# Lecture notes: reshaping a minibinder against GltC

## The sequences and the site

The target is the HTH-type transcriptional regulator GltC from Actinomycetes, a DNA-binding protein that controls transcription. The binder is a minibinder of 74 residues.

Target sequence: MDQWTSHLAPQLRALVELSAHDGHMTQAALALDIPQSSMSRRIHALQTALGVPLLIHDGRTVRLTPEARRLAARARDPLAELDRTLAELTGDADPEHGTVRFGFPLTMGSGHIPDLLAAFRHRHPGIRVLLKQAHGTQLGAELMTGHLDLAVVIPAPERLHHTPIGIQQIQVAVPAGHRLAAAAELRLDELAAETFIANPPSYNLRQLTETWCREAGYTPNIAIEVTEFGTIRELISRGLGIALLPHDDRTLPGICEIPLAGRGRHRSIALAWGTTTRAAPTRRLNDFLLQHFSPTAVNSGETRDA

Starting binder sequence: MFDGDYSYTMEVYGYRYWLAIVPPPDLDSDLYKIIFKIAKGNKLVINEVTEFKTKKEGEKLIKKYEKIAKKELQ

Predicted complex (target, then binder):
């Protein structure tokens, strides 16, 4: 059953074309640039494969059966979709029309990425961008399965096609009244006695926190697990712990962000995709982001009276 | 020509210098891009994207931009 869809595409195309020409075999064949005999063979092969009559012979004329008309009507849009998909793979698609399934990180939902997407839409109104926000492991998995066409991923993925576009600086966030809040920078070994708030273990930032603390000689005391970064900041502001977090321009009263001492206190940011070739609309978004994405991109809020 | 991802970055007085090489998008293209940016937060102070085809052109552009970035460090 499933093999006939791959072997019947020319026959289904022939039927769709024949229906568009009201059953006129010679006209449909001309439109497909094939001999009339080939057109006839394709229709008869389809009829044989389906076991359903597709043509009515009325003297010297041939007409489509109701079944054939129904099939042609329902096959038209799926075949056009397949043709667009194949054209995208071969580079023949219209670069100004189509859909891009685009993913981006949980830490970049305000300001920069939304601004860039708005600007992209103004420049390319024929390209629909379908958005998904997730942590990096999930974005990577969805690129691999084709559920996303393109994503900003943090950190840069090892097993996907990608282009580096920047870095995300990681800092210590502490309550404003914390004994370390006035420090110009902090070493990780100064945090050994602190209570940490972190993401669940599947999150890269959690793993990075554990790795960096272990390199400094200790296992962090993680007392609270939270997926949402705004919530982490709220809990910190109330004195419930500290966290290693990406810099965020949205000021929250009651917390201080302090730089970490040492090299490499950042995560790589990349544009990533799962396939060797990309559709033209996807390449449009990719090139736009390569040009306009800030290598120091941060979450930012709306500025009041700025 | 360029065997892997190339990127170079440094931070000077709160500004980030970023240099990256983007290989051709498919096997039939020989068109590389070099991206040079100076940024703070979400704002791009410098944003240059230049295309090149040959290794010599690419190496010349890399040296040009690395020199600019190092000069601003001093």
């Amino acid at each position: 059953m499933d093999q006939w869809t791959s072997h019947l595409a020319p026959q289904l195309r022939a039927l769709v074309e024949l229906s568009a020409h009201d059953g006129h075999m010679t006209q449909a064949a001309l439109a497909l640039d094939i001999p009339q005999s080939s057109m006839s063979r394709r229709i008869h092969a389809l009829q044989t494969a389906l076991g359903v009559p597709l043509l009515i012979h009325d003297g010297r004329t041939v007409r489509l059966t109701p079944e054939a008309r129904r099939l042609a009507a329902r096959a038209r849009d799926p075949l056009a979709e397949l043709d667009r998909t194949l054209a995208e793979l071969t580079g023949d698609a219209d670069p100004e029309h189509g859909t891009v399934r685009f993913g981006f990180p949980l830490t970049m939902g305000s300001g920069h990425i939304p601004d860039l997407l708005a600007a992209f839409r103004h420049r390319h109104p024929g390209i629909r961008v379908l958005l998904k926000q997730a942590h990096g492991t999930q974005l990577g998995a969805e690129l691999m399965t084709g559920h996303l066409d393109l994503a900003v991923v943090i950190p840069a993925p090892e097993r996907l096609h990608h282009t580096p576009i920047g870095i995300q600086q990681i800092q210590v966030a502490v309550p404003a009244g914390h004994r370390l809040a006035a420090a110009a920078e902090l070493r990780l070994d100064e945090l050994a006695a602190e209570t940490f708030i972190a993401n669940p273990p599947s999150y890269n930032l959690r793993q990075l926190t554990e790795t960096w603390c272990r390199e400094a000689g200790y296992t962090p005391n993680i007392a609270i697990e939270v997926t949402e970064f705004g919530t982490i900041r709220e809990l910190i502001s109330r004195g419930l712990g500290i966290a290693l977090l990406p810099h965020d321009d949205r000021t929250l009263p009651g917390i201080c962000e302090i730089p970490l001492a040492g090299r490499g206190r950042h995560r790589s940011i990349a544009l990533a995709w799962g396939t060797t070739t990309r559709a033209a609309p996807t390449r449009r978004l990719n090139d736009f982001l390569l040009q306009h994405f800030s290598p120091t991109a941060v979450n930012s809020g709306e500025t009041r009276d700025a | 020509m360029f065997d892997g991802d190339y990127s170079y970055t440094m931070e000077v007085y709160g500004y980030r210098y970023w240099l990256a090489i983007v290989p051709p998008p498919d096997l039939d293209s020989d068109l590389y891009k070099i991206i040079f940016k100076i940024a703070k937060g979400n704002k791009l102070v410098i944003n240059e994207v230049t295309e090149f085809k040959t290794k010599k052109e690419g190496e010349k552009l890399i040296k040009k931009y690395e020199k600019i970035a190092k000069k601003e460090l001093q």

Every structure and every binding outcome in these notes was computed; none was measured.

The site on the target combined several surfaces. One was a strand running from H162 to I167, with W273 on another strand. A helix contributed T282, R283, N286, D287 and L290, and the loop after it ran through S294, P295, T296 and V298. The site therefore offered greasy patches, exposed backbone and a few charges.

The starting binder met it mainly with its strands. Binder W18 lay against target P164, I165, G166 and P295, while binder R16 touched I167 and T296. Binder V22 reached T163 and L290, and binder I35 also rested on L290. Binder K33 formed a salt bridge with target D287. The side chains of binder K37, N42 and N47 hydrogen-bonded to target backbone, and the backbone of binder G41 did the same job toward S294 and T296.

Each design below changed one or two binder residues in the current lead, which at first was the starting binder.

## 1. R16D and L19M

This design changed R16 to aspartate and L19 to methionine, both on the binder's second strand. The pair was predicted to weaken binding greatly, so the starting binder remained the current lead.

R16 had rested against target I167 and T296, whereas L19 had no steady contact with the target. With both changes in place, the model gave no dependable placement for either residue. A likely factor is that aspartate, short and negatively charged, is a poor partner for the greasy I167. Because the changes came together, L19M cannot be cleared of blame.

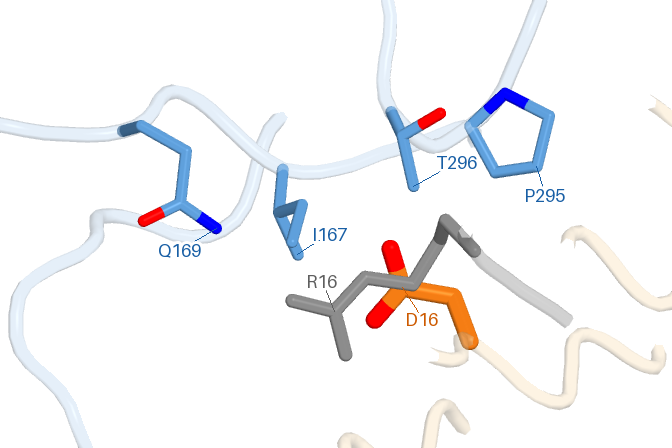
Close-up of R16D, with the old side chain in gray, the new one in orange and target residues I167, Q169, P295 and T296 in blue. In every panel, a dashed line is a polar contact in that particular model; the description keeps to bonds found in a majority of the models.

## 2. A39K

Here A39, on the binder's third strand, became lysine. The change was strongly disfavored by the calculation, and the current lead stayed as it was.

A39 had sat against target P295, a small side chain meeting a nonpolar ring. No trustworthy position was found for K39. Lysine is much longer and carries a positive charge, so it probably suited this close, nonpolar contact badly.

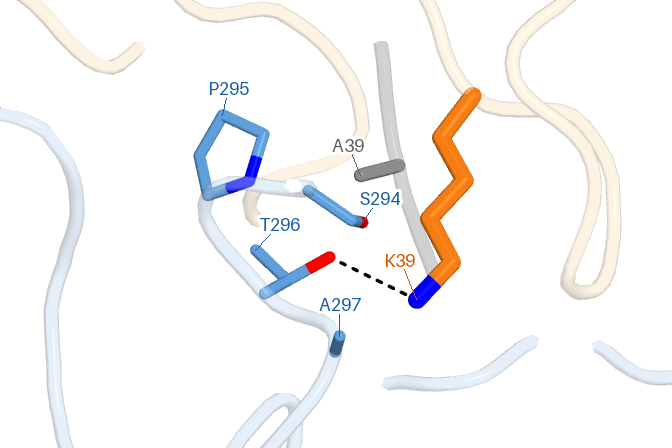
Close-up of A39K, with target residues S294, P295, T296 and A297.

## 3. P25L

This design replaced P25, in a binder loop, with leucine. Predicted affinity was higher, and P25L was carried forward in a new current lead.

P25 had made no steady contact with the target. L25 lay against target W273, and its neighbors gained contacts too: binder D26 formed a salt bridge with target R278 and touched R283, while binder L27 reached T276. The gain plausibly came from putting a flexible, greasy side chain beside an aromatic one, though the new contacts nearby may have contributed as well.

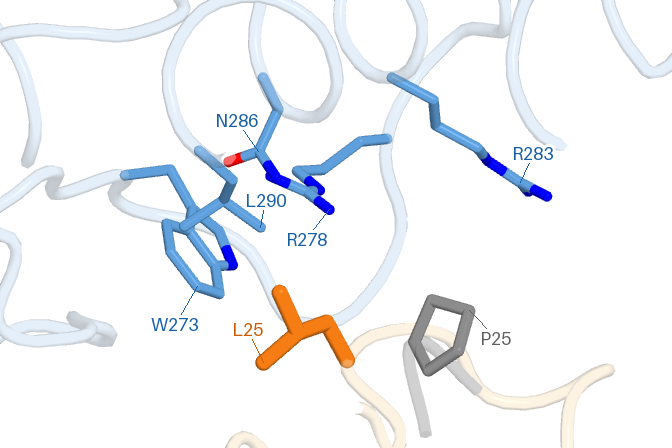
Close-up of P25L, with target residues W273, R278, R283, N286 and L290.

## 4. D26N and G41H

Two binder loop residues changed here: D26 to asparagine and G41 to histidine. Together they were predicted to weaken binding by a large margin, and the current lead was kept.

D26 had held its salt bridge with target R278 and touched R283. G41 had used its backbone to hydrogen-bond with target S294 and T296. Neither new residue could be placed with confidence. Asparagine has no charge to offer an arginine, which may have cost something, but histidine also put a bulky side chain where there had been none. The design does not show which change did the harm.

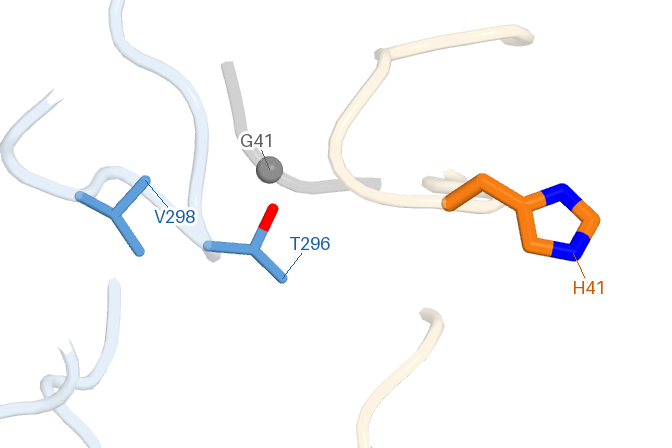
Close-up of G41H, laid onto the earlier design's pose, with target residues T296 and V298.

## 5. R16M

R16 was changed again, this time to methionine and with no accompanying change. Predicted affinity was far lower, so the current lead was unchanged.

R16 had touched target I167 and T296, and the model could not settle on a reliable arrangement for M16. This is harder to explain than the aspartate result, since methionine is nonpolar and should be compatible with I167. The contacts do not account for the failure.

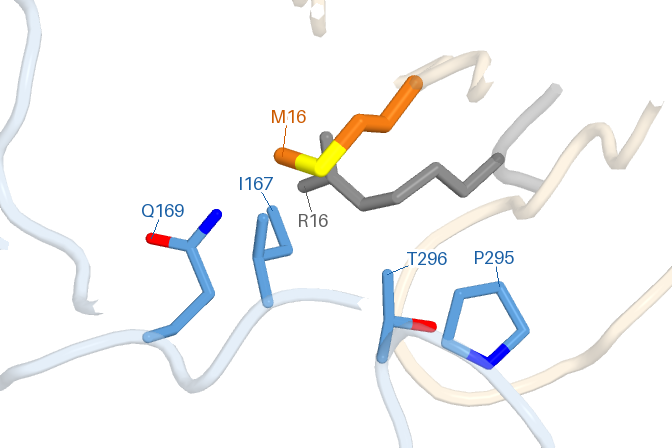
Close-up of R16M, with target residues I167, Q169, P295 and T296.

## 6. Y13D

This design turned Y13, a binder loop residue, into aspartate. It was heavily disfavored by the calculation and was not carried forward.

Neither Y13 nor D13 had a steady contact with the target. The one listed difference lay elsewhere, where binder I35 lost its contact with target L290. That seems too little to explain so large a drop. Swapping a big aromatic residue for a small charged one may have disturbed the binder itself, but the contacts cannot confirm it.

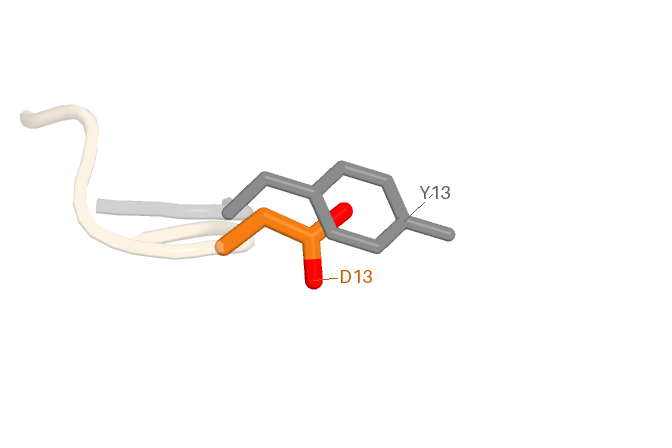
Close-up of Y13D, with no target residue close enough to be drawn.

## 7. L25R and L44F

L25, in the loop, became arginine, and L44, on the binder's fourth strand, became phenylalanine. The combination was predicted to weaken binding severely, and the current lead stood.

L25 had rested on target W273, and L44 had touched target H292 and S294. Neither replacement found a dependable position. Arginine at position 25 would bring positive charge into a region that already holds target R278 and R283, a plausible source of repulsion. L44F might have been harmful too, and this design cannot separate them.

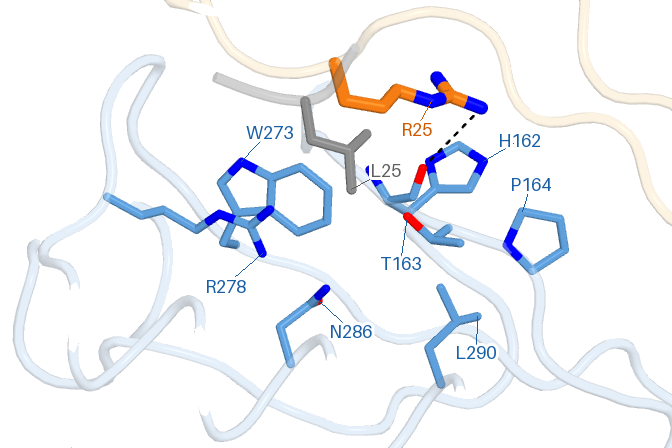
Close-up of L25R, with target residues H162, T163, P164, W273, R278, N286 and L290.

## 8. R16M and V22A

Both changes fell on the binder's second strand: R16 to methionine, as in design 5, and V22 to alanine. The pair was predicted to strengthen binding greatly, and both changes entered the new current lead.

M16 kept the contacts of R16 with target I167 and T296 and added P295. A22 kept V22's contact with T163 and added L290. Elsewhere, binder D5 touched H162, S7 touched P164 and W18 reached I167. There were losses as well: binder D26 and D28 let go of target R283, and L27 let go of T276.

R16M alone had failed in the same lead, so V22A made the difference in that setting. Alanine's smaller size may have let the strand settle more closely. V22A was not tried without R16M, so its effect alone is unknown.

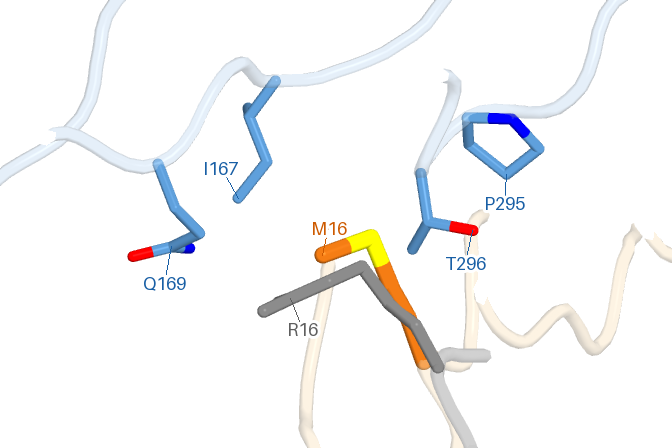
Close-up of R16M, with target residues I167, Q169, P295 and T296.

## 9. S7L

S7, on the binder's first strand, was changed to leucine. The calculation put predicted affinity at about the same level, and the current lead was retained.

S7 had rested against target P164, and L7 kept only a slight contact there. Binder M16 also lost P295, and binder P23 lost T163. A larger greasy side chain did not guarantee a better contact, even beside a proline.

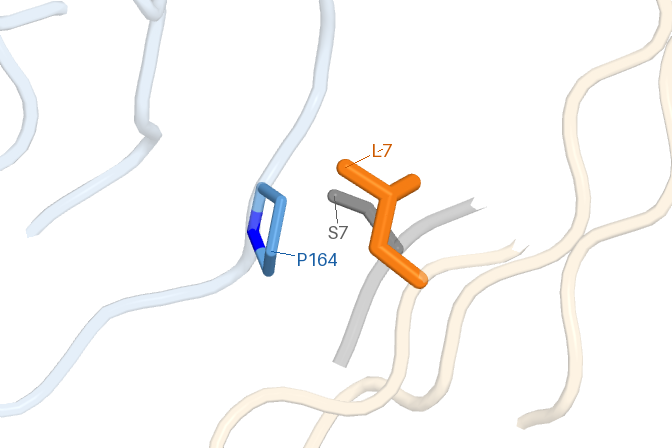
Close-up of S7L, with target residue P164.

## 10. A22L

This design enlarged A22 to leucine. Predicted affinity was much lower, and alanine stayed in the current lead.

A22 had touched target T163 and L290, while L22 had no position the model could support. Leucine is just as nonpolar in character but considerably bulkier, so crowding is the likeliest explanation.

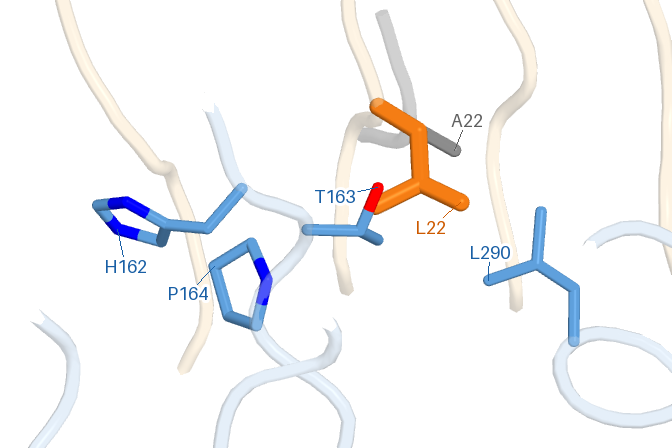
Close-up of A22L, laid onto the earlier design's pose, with target residues H162, T163, P164 and L290.

## 11. M16W and A39V

M16 became tryptophan and A39 became valine, on neighboring parts of the binder's sheet. The pair was predicted to weaken binding, clearly though less drastically than many others, and the current lead was kept.

W16 held on to target I167 and T296 but lost P295. V39 still touched P295, as A39 had. Further off, binder W18 lost I167, A22 lost L290, and the backbone of G41 lost its hydrogen bond to S294. The added bulk may have shifted the sheet slightly, but the two changes cannot be told apart.

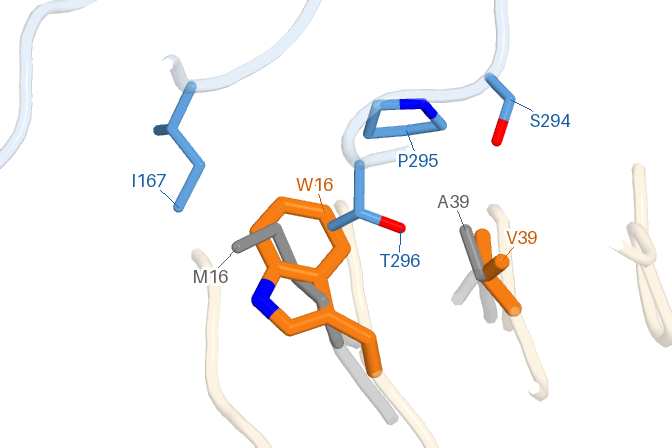
Close-up of M16W and A39V, with target residues I167, S294, P295 and T296.

## 12. W18T

W18, on the binder's second strand, was replaced by threonine. The change was very strongly disfavored by the calculation, and the current lead did not move.

W18 had spread across target P164, I165, G166, I167 and P295, whereas T18 kept only P295. Binder M16 also lost P295, A22 lost L290 and P23 lost H162. Threonine is simply too small to cover the same surface, which probably explains much of the drop.

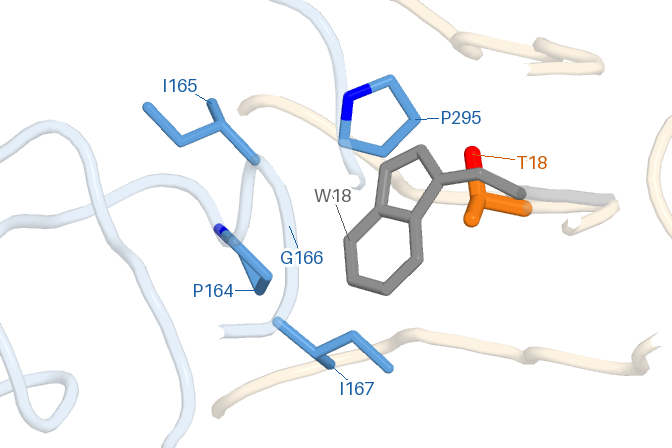
Close-up of W18T, with target residues P164, I165, G166, I167 and P295.

## 13. Y32F

Y32, on the binder's third strand, became phenylalanine, which removed a hydroxyl group and kept the ring. Predicted affinity was practically unchanged, and the current lead was kept.

Neither version had a steady contact with the target. Binder D26 gained a contact with target R278, and W18 lost one with I167. A small effect fits a mild change away from the target.

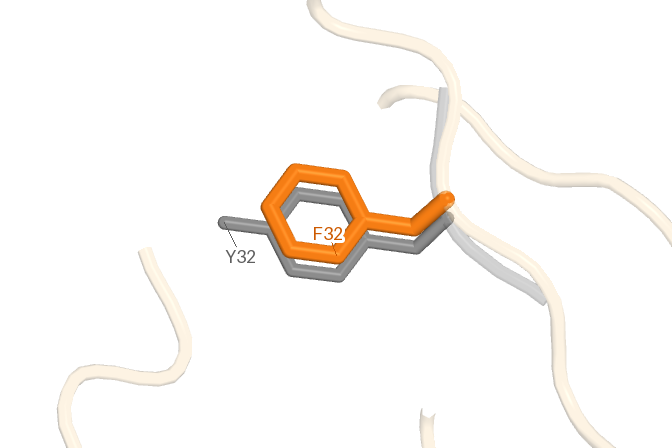
Close-up of Y32F, with no target residue close enough to be drawn.

## 14. A22V and L25P

This design returned two positions to their starting residues, A22 to valine and L25 to proline, while keeping M16. It was predicted to weaken binding by a wide margin, and the current lead held.

A22 had touched target T163 and L290. L25 had rested among W273, R278, T282 and N286. Neither restored residue could be placed reliably. Valine's extra bulk beside M16 is a reasonable suspect, since that pairing had also failed in design 5, but the loss of L25 may have counted too.

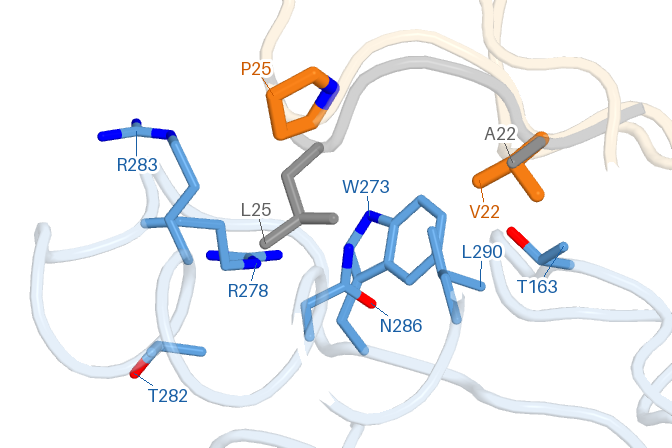
Close-up of L25P and A22V, laid onto the earlier design's pose, with target residues T163, W273, R278, T282, R283, N286 and L290.

## 15. L27V and K43R

L27, in a binder loop, became valine, and K43, on the fourth strand, became arginine. The calculation saw little difference in predicted affinity, and the current lead was left in place.

L27 had rested on target H161, while V27 made only a faint contact with R278. K43 and R43 each had just a marginal contact with S294. Binder W18 also lost I167. Both changes were conservative in character, which fits the small effect.

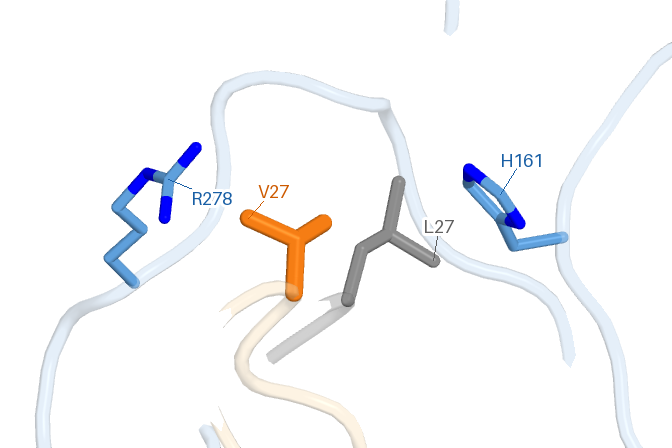
Close-up of L27V, with target residues H161 and R278.

## The final design

The overall best was the design from section 8, which carried P25L, R16M and V22A. Its predicted affinity was far higher than that of the starting binder, and its modelled interface was confident.

Final binder sequence: MFDGDYSYTMEVYGYMYWLAIAPPLDLDSDLYKIIFKIAKGNKLVINEVTEFKTKKEGEKLIKKYEKIAKKELQ

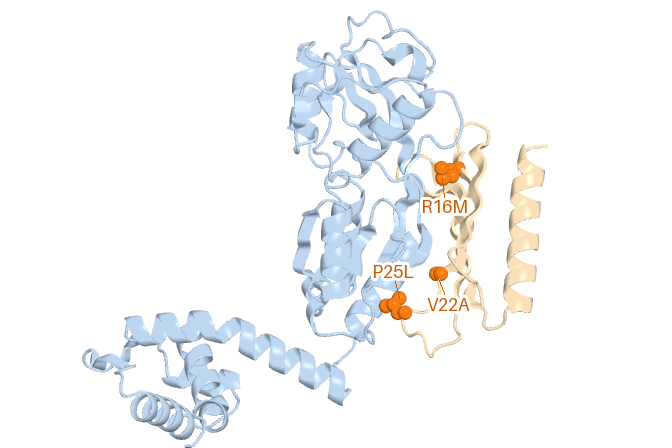
The whole final complex, with the target in pale blue, the binder in pale orange and the side chains that differ from the start as orange spheres.

## What this target wants from a binder

The predictions favor a broad, nonpolar second strand. At position 18 they favor tryptophan, which covers target P164 to I167 and P295; threonine gave up most of that surface. At position 22 they favor a small residue, alanine, against T163 and L290. Leucine failed there, and valine failed whenever M16 was present, although it was tolerated beside the original R16.

Position 16 depends on that neighbor. Methionine is favored next to A22, but not next to V22. Aspartate and tryptophan also did poorly, each alongside a second change.

In the loop, the predictions favor leucine at position 25, near target W273. Arginine and proline fared badly there, again in company with other changes. At position 39, alanine suits the contact with P295; lysine is to be avoided, and valine remains in doubt because it was tried only with M16W.

Some advice is more tentative. Keeping D26 and G41 is prudent, but they were changed only together. L44 likewise was changed only alongside L25. Y13 is best not made aspartate, even though it has no steady contact with the target. Positions 7 and 32 tolerated their single changes, as did 27 and 43 when changed as a pair.

Finally, K33 faces target D287 with a matching charge, and the side chains of K37, N42 and N47 hydrogen-bond to target backbone. None of these was varied, so their importance is inferred from the modelled contacts alone. Keeping them is the cautious choice.